User: The target is a phosphoribosyltransferase from Pseudomonadota: MHADIQGTCGACQRNPPAFASAVALYRYAPPVDHFIRALKFHHDLAMATLLGQSLATAVSNAPAHPDVIVPVPMHPARLRHRGFNQAVEIARPVARELGLAMDLDGVVRVRDTAAQARLTKPERRRNLRRAFEARRDYDGLSVALIDDVMTTGETAHHLARTLLKAGAREVTVWVIARTSSGR

The starting minibinder is: QEEPILYPPEAELSSGELVDVTFDLSEDLDMKYTAEPDENGDITIDMEIIKDGETYTLTVIMRVIQ

The predicted pose of the binder on its target:
């Protein structure tokens, strides 16, 4: 395992995340940030496949042994406008190479927190607390969340809380890139 | 406030000359790339950008953290 999230911010140490661990391949900085944004703008499925294959290689050596992959869901309104969920496209090669099922509809995003740019930081945190709903039982399952980028980890934290309340034994986070220190 | 996606400060013209140019990847650029992952998860990306009648080539590497 070459990726590590230990000791990245003081807020994380005071309020530990609900997820047990996280793997990030790259720092979200040039050149990585440009290609992740280009994936979003140009719907570059070849890049999504490449990044997903690299993620699969990295996590195959990780101690986590998930039962199911959950790509971080996109709010339905945003999905209708964008036309695809990049987390799903990254997750496809991971699921294929690891032989794991993908769960695309067991958890839904019911609040569009990313589209509410005029909200303050505290308002965004309040909306995130109830942003996700479980639509199935995850009793005893170990879940891997997949997303393209993790910044503060707040989205992953609240999604992990939702899964744990639905019975999941453990939640691990796998992302292509993460920001450093919130600058 | 959204910043433009800029990439990278140095590129090679078809003549072989190295130039400092900045590309905004959020624009509709005429671009092709090939990408080669290695055994460590680093990805070398060779890009070809056509702009204003010139062809630029540049190589970038996505490096795995730690």
């Amino acid at each position: 395992m070459h990726a590590d999230i230990q000791g990245t911010c003081g807020a994380c140490q005071r309020n530990p995340p609900a997820f047990a661990s996280a793997v990030a391949l790259y720092r979200y900085a040039p050149p990585v940030d440009h290609f992740i944004r280009a994936l979003k703008f140009h719907h570059d499925l070849a890049m999504a496949t490449l990044l997903g294959q690299s993620l699969a290689t990295a996590v195959s050596n990780a101690p986590a042994h998930p039962d199911v992959i959950v790509p971080v869901p996109m709010h339905p309104a945003r999905l209708r406008h964008r036309g695809f969920n990049q987390a799903v496209e990254i997750a496809r090669p991971v699921a294929r190479e690891l032989g794991l099922a993908m769960d695309l509809d067991g958890v839904v995003r019911v609040r569009d927190t990313a589209a509410q740019a005029r909200l303050t930081k505290p308002e965004r945190r309040r909306n995130l607390r109830r942003a996700f709903e479980a639509r199935r039982d995850y009793d005893g399952l170990s879940v891997a969340l997949i997303d393209d980028v993790m910044t503060t980890g707040e989205t992953a934290h609240h999604l992990a809380r939702t899964l744990l309340k639905a019975g999941a034994r453990e939640v691990t986070v796998w992302v292509i890139a993460r920001t450093s220190s919130g600058r | 406030q959204e910043e433009p996606i800029l990439y990278p400060p140095e590129a090679e013209l078809s003549s072989g000359e190295l130039v400092d140019v900045t590309f905004d990847l959020s624009e509709d650029l005429d671009m092709k790339y090939t990408a080669e992952p290695d055994e460590n998860g680093d990805i070398t990306i060779d890009m070809e950008i056509i702009k204003d009648g010139e062809t630029y080539t540049l190589t970038v590497i996505m490096r795995v953290i730690q």

How does it sit?

Reply: All structures and binding effects here are computed, not measured. The binder's strands cover a largely hydrophobic patch. Its Ile45, Met47 and Met62 meet target Phe35, its Pro37 and Ile43 meet target Leu50, and its Ile65 pairs backbones with target Leu25. This design is our initial reference.

User: What's the verdict on Tyr33 to His, Ile45 to Val and Met62 to Ile?

Reply: Unfavourable, with weaker predicted binding. The variant cannot be placed reliably. In the reference, Tyr33 hydrogen-bonds to target Asp44 while Ile45 and Met62 cover target Phe35, so shorter side chains may leave gaps.

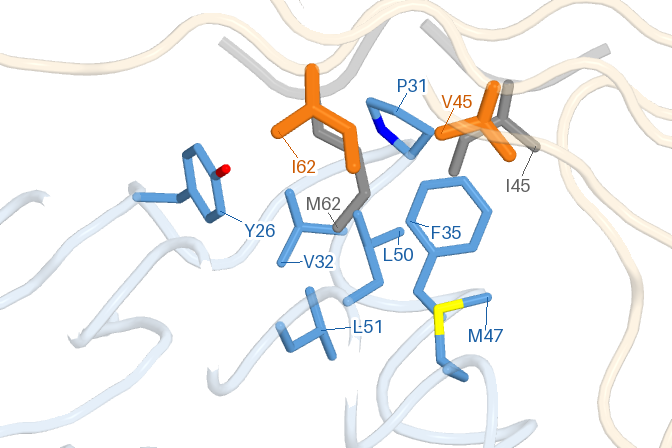
Met62 to Ile and Ile45 to Val near target Phe35, with old side chains gray, new ones orange and target residues blue. The close-ups each come from a single predicted structure, whose polar contacts are dashed; the text goes by what most predictions agree on, which may be fewer bonds.

User: Do Tyr7 to Phe, Gly41 to Ala and Met62 to Leu improve on the reference?

Reply: Yes, predicted binding improves. Phe7 keeps target His34 and trades Pro31 for Phe35. Ala41 retains its backbone hydrogen bond to target Tyr26 and adds contact with Ser54, while Leu62 adds target Pro31. The fit may be snugger, and all three carry forward.

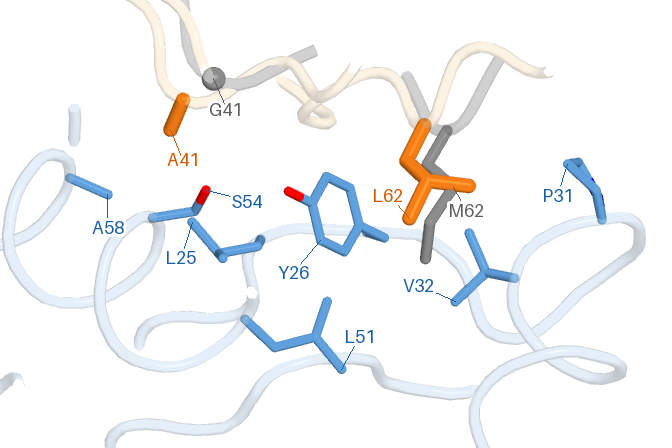
Met62 to Leu and Gly41 to Ala beside target Tyr26, Pro31 and Ser54.

User: Up, down or flat for Ser26 to Asn, Ala41 to Arg and Ile65 to Gly?

Reply: Sharply down in the prediction, with no dependable pose. Glycine removes the side chain lying along target Ala24 to Arg27, and arginine may crowd target Ser54.

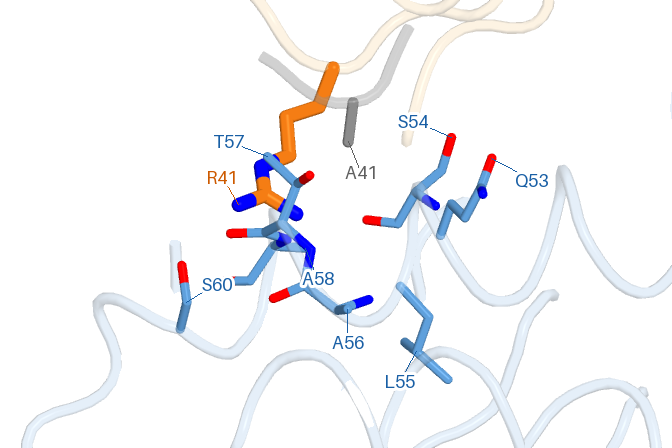
Ala41 to Arg, overlaid on the reference pose, near target Ser54 and Thr57.

User: Ile43 to Trp and Ile61 to Thr: tighter, looser or the same?

Reply: Predicted looser, and the placement is uncertain. Ile43 fits against target Leu50 and Ser54, where tryptophan may be too bulky. Ile61 only grazes target Pro31.

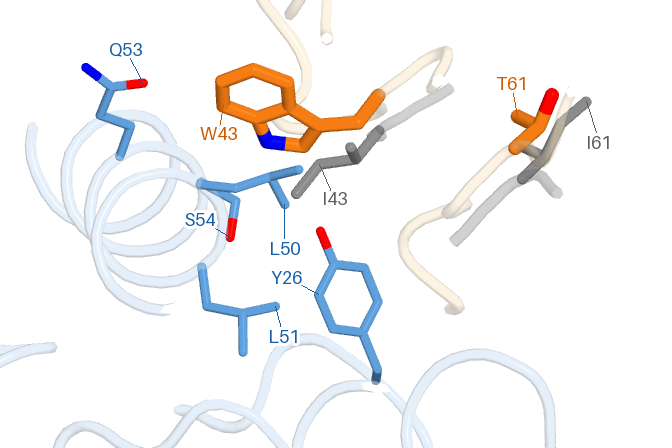
Ile43 to Trp and Ile61 to Thr, with target Tyr26, Leu50 and Ser54.

User: What's the verdict on Ser26 to Thr and Pro37 to Ile?

Reply: Favourable: modelled binding improves. Thr26 stays against target Phe41. Where proline reaches only target Leu50, Ile37 also covers Gln53 and Ser54, plausibly burying more of that helix. This becomes the reference.

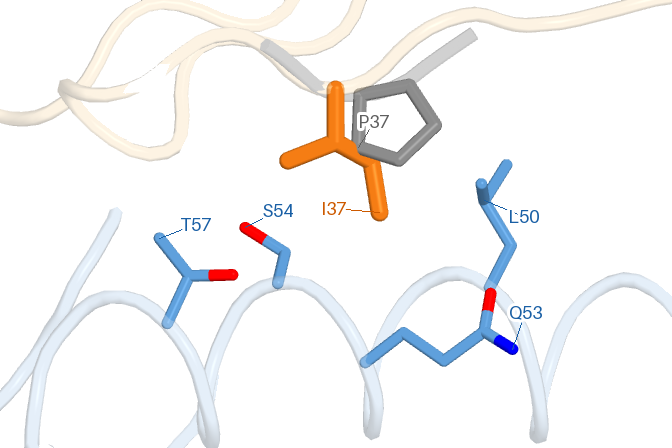
Pro37 to Ile beside target Leu50, Gln53 and Ser54.

User: Do Leu13 to Lys, Ile50 to Val and Val60 to Ala improve binding?

Reply: No, predicted binding is on a par, so the reference stays. Binder positions 13 and 50 have no lasting target contact, and Ala60 reaches target Pro31 and Phe35 as valine does.

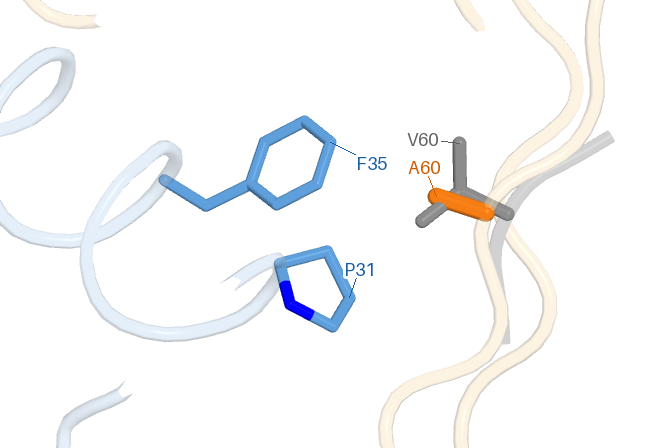
Val60 to Ala near target Pro31 and Phe35.

User: Up, down or flat for Leu25 to Phe and Val64 to Leu?

Reply: Far down, as modelled. Leu64 adds target Leu25, but binder Phe25 loses target Ala38, and binder Pro4 and Ile5 release target Arg37. The ring may fit poorly along this helix.

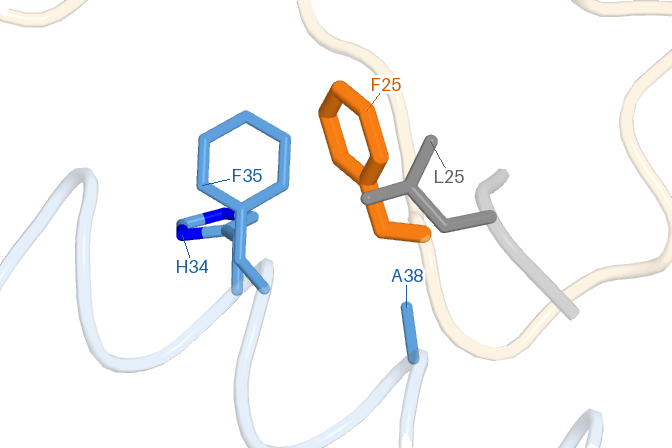
Binder Leu25 to Phe near target His34, Phe35 and Ala38.

User: Glu3 to Arg and Glu39 to Ile: tighter, looser or the same?

Reply: Predicted about the same, so neither is kept. Both sit at the fringe: position 3 loses a faint contact with target Arg37, and position 39 still just brushes target Thr57.

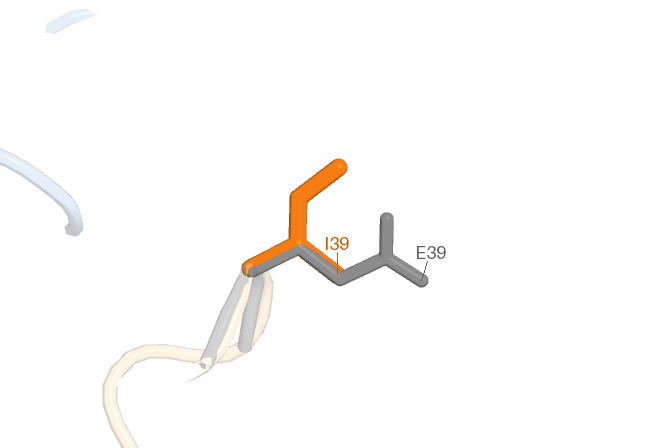
Glu39 to Ile, with no target residue close enough to draw.

User: What's the verdict on Glu3 to Tyr and Ile45 to Ala?

Reply: Very unfavourable for predicted binding, with no trustworthy placement. Glu3 is peripheral, so the likelier cause is alanine leaving a cavity where Ile45 meets target Phe35.

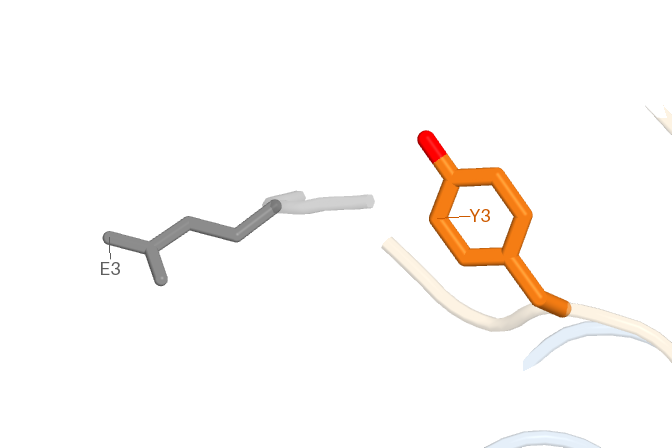
Glu3 to Tyr, overlaid on the reference pose, with no target residue near enough to show.

User: Do Asp28 to Asn and Ile37 to Arg improve binding?

Reply: No, computed binding declines. Asn28 skims target His42. Arg37 keeps isoleucine's contacts and adds hydrogen bonds to target Gln53 and Thr57, plus a salt bridge to Glu97. Exposed polar bonds compete with water, and may not offset losses elsewhere, including binder Ala35's contact with target Leu50.

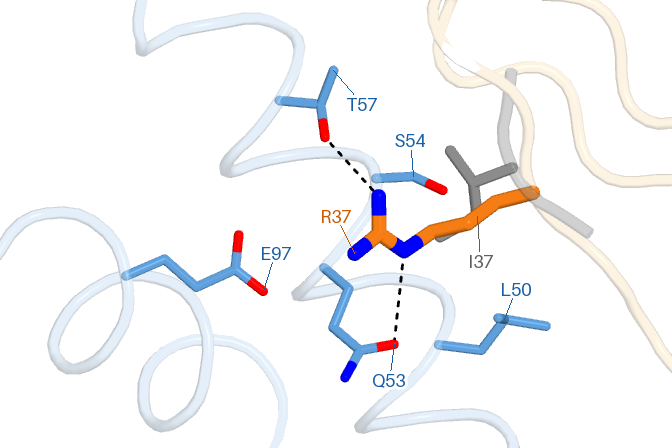
Binder Ile37 to Arg with target Gln53, Thr57 and Glu97.

User: Up, down or flat for Glu2 to Gln, Leu25 to Ser and Thr26 to Arg?

Reply: Steeply down in the prediction. Gln2 and Arg26 both leave target Phe41. Ser25 keeps the backbone hydrogen bond to target His42 but loses His34 and Ala38, suggesting that this bond cannot replace hydrophobic coverage.

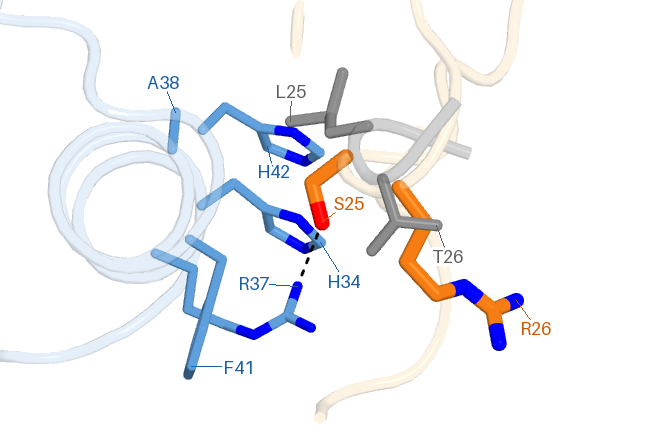
Binder Leu25 to Ser and Thr26 to Arg near target His34, Ala38 and Phe41.

User: Pro9 to Thr, Ile50 to Val and Val60 to Ala: tighter, looser or the same?

Reply: Predicted tighter, giving a new reference. The contacts don't explain it: binder positions 9 and 50 make no steady ones, and Ala60 keeps target Phe35 but loses Pro31. Val50 and Ala60 are neutral alongside Lys13, so the difference seems to lie in gaining Thr9 or keeping Leu13.

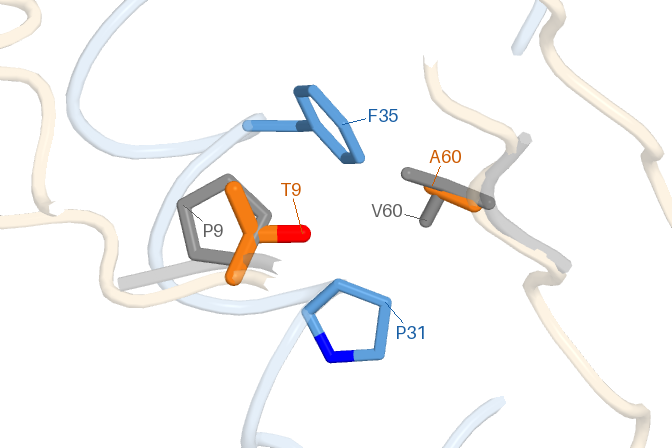
Val60 to Ala and Pro9 to Thr, with target Pro31 and Phe35.

User: What's the verdict on Phe7 to Tyr and Pro8 to Ile?

Reply: Unfavourable, with much weaker predicted binding. Position 7 swaps side-chain contact with target His34 for a backbone hydrogen bond, while position 8 still only grazes it. Binder Ile5 loses target His34 and Arg37, suggesting this stretch shifts.

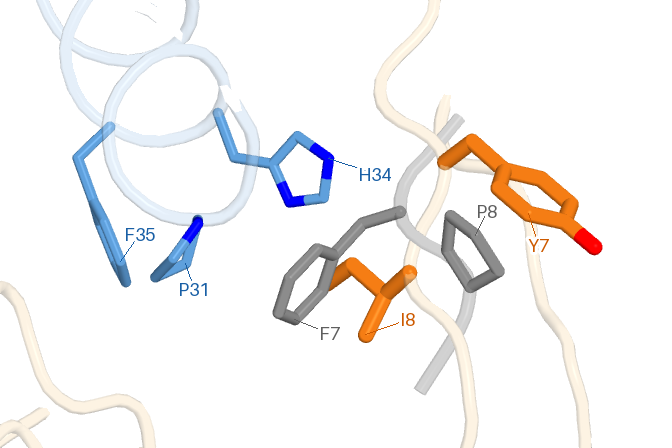
Phe7 to Tyr and Pro8 to Ile near target His34.

User: Do Phe7 to Met, Ile37 to Pro and Ala41 to Gly improve binding?

Reply: No, modelled binding declines greatly. Met7 still meets target His34, but Pro37 gives up target Gln53 and Ser54, and Gly41 loses Ser54, Thr57 and Ala58. Uncovering that helix probably contributes.

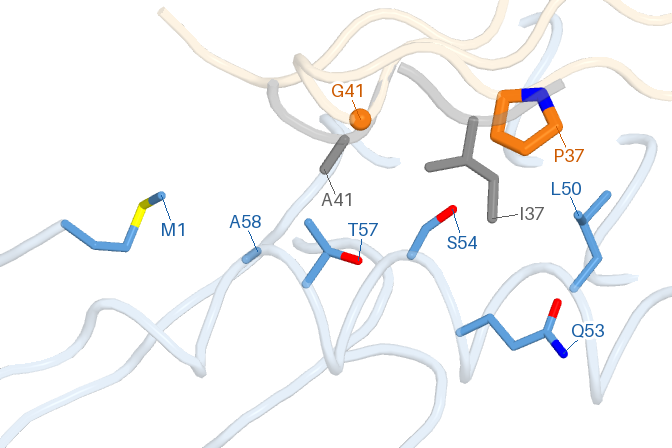
Ala41 to Gly and Ile37 to Pro beside target Gln53, Ser54, Thr57 and Ala58.

User: Up, down or flat for Ile5 to Asn and Phe7 to Ser?

Reply: Predicted down. Ile5 lies against target His34, Arg37 and Ala38, whereas Asn5 offers only a backbone hydrogen bond to His34, which Ser7 hardly reaches. Small polar side chains likely bury too little here.

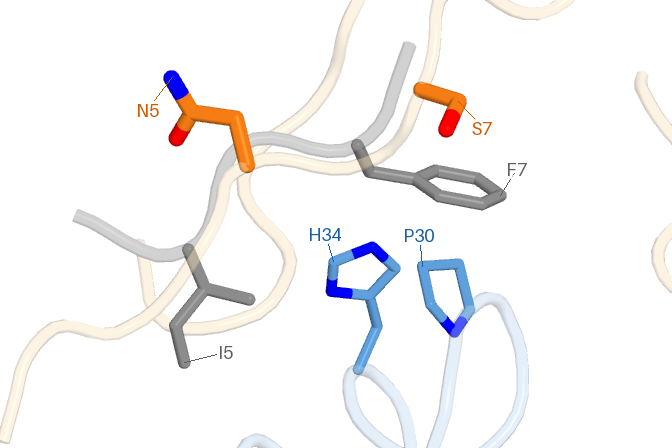
Ile5 to Asn and Phe7 to Ser near target Pro30 and His34, with the old binder overlaid on the new pose.

User: Ile5 to Trp and Ile43 to Leu: tighter, looser or the same?

Reply: Much looser, as computed. Trp5 keeps only target Arg37, and Leu43 merely brushes target Tyr26, Leu50 and Ser54, where isoleucine sits firmly. Both remain hydrophobic, so shape appears to matter too.

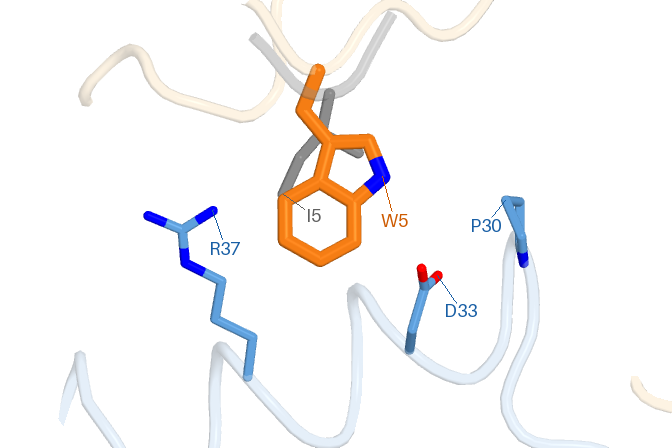
Ile5 to Trp near target Pro30, Asp33 and Arg37, with the old binder overlaid on the new pose.

User: What's the verdict on Glu2 to Ile and Tyr33 to Trp?

Reply: Favourable: predicted binding improves, and both are kept. Ile2 offers target Phe41 a nonpolar partner. Trp33 gives up tyrosine's hydrogen bonds to target Asp44 and Met47 but spreads over target Ala46, Met47 and Leu50, and the broader hydrophobic contact may outweigh them.

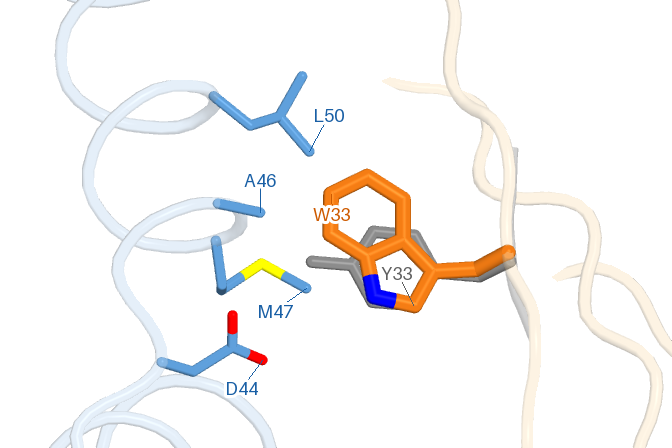
Tyr33 to Trp beside target Asp44, Ala46, Met47 and Leu50.

User: Which design is best overall?

Reply: That last variant, predicted to bind far better than the start, with a confidently modelled interface: QIEPILFPTEAELSSGELVDVTFDLTEDLDMKWTAEIDENADITIDMEIVKDGETYTLTAILRVIQ

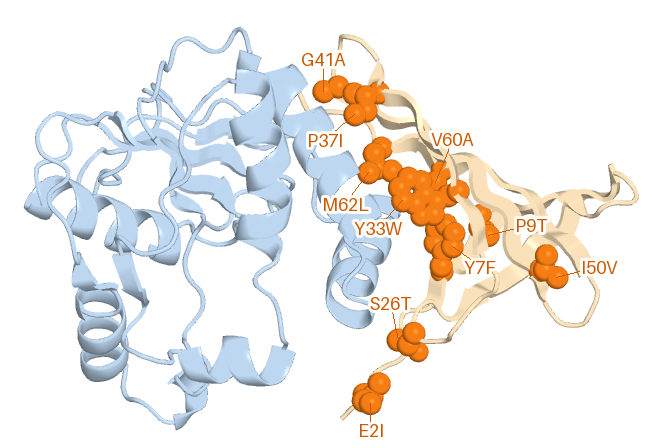
The final complex, with the target pale blue, the binder pale orange and side chains that differ from the start as orange spheres.

User: What does this target want from a binder?

Reply: The predictions favour well-fitted hydrophobic side chains, though grouped substitutions leave individual credit uncertain. Binder Ile45, Met47, Ala60 and Leu62 surround target Phe35. Binder Trp33, Ile37 and Ile43 cover the helix around target Leu50, with a small Ala41 beside Ser54. Binder Ile5, Phe7 and Leu25 cover target His34, and Ile2 and Thr26 meet target Phe41. Backbone hydrogen bonds secure the edges, including binder Ala41 to target Tyr26 and binder Ile65 to target Leu25.

The predictions argue against shrinking binder positions 45 or 65, large rings at 5, 25 or 43, small polar residues at 5, 7 or 25, and arginine at 26, 37 or 41.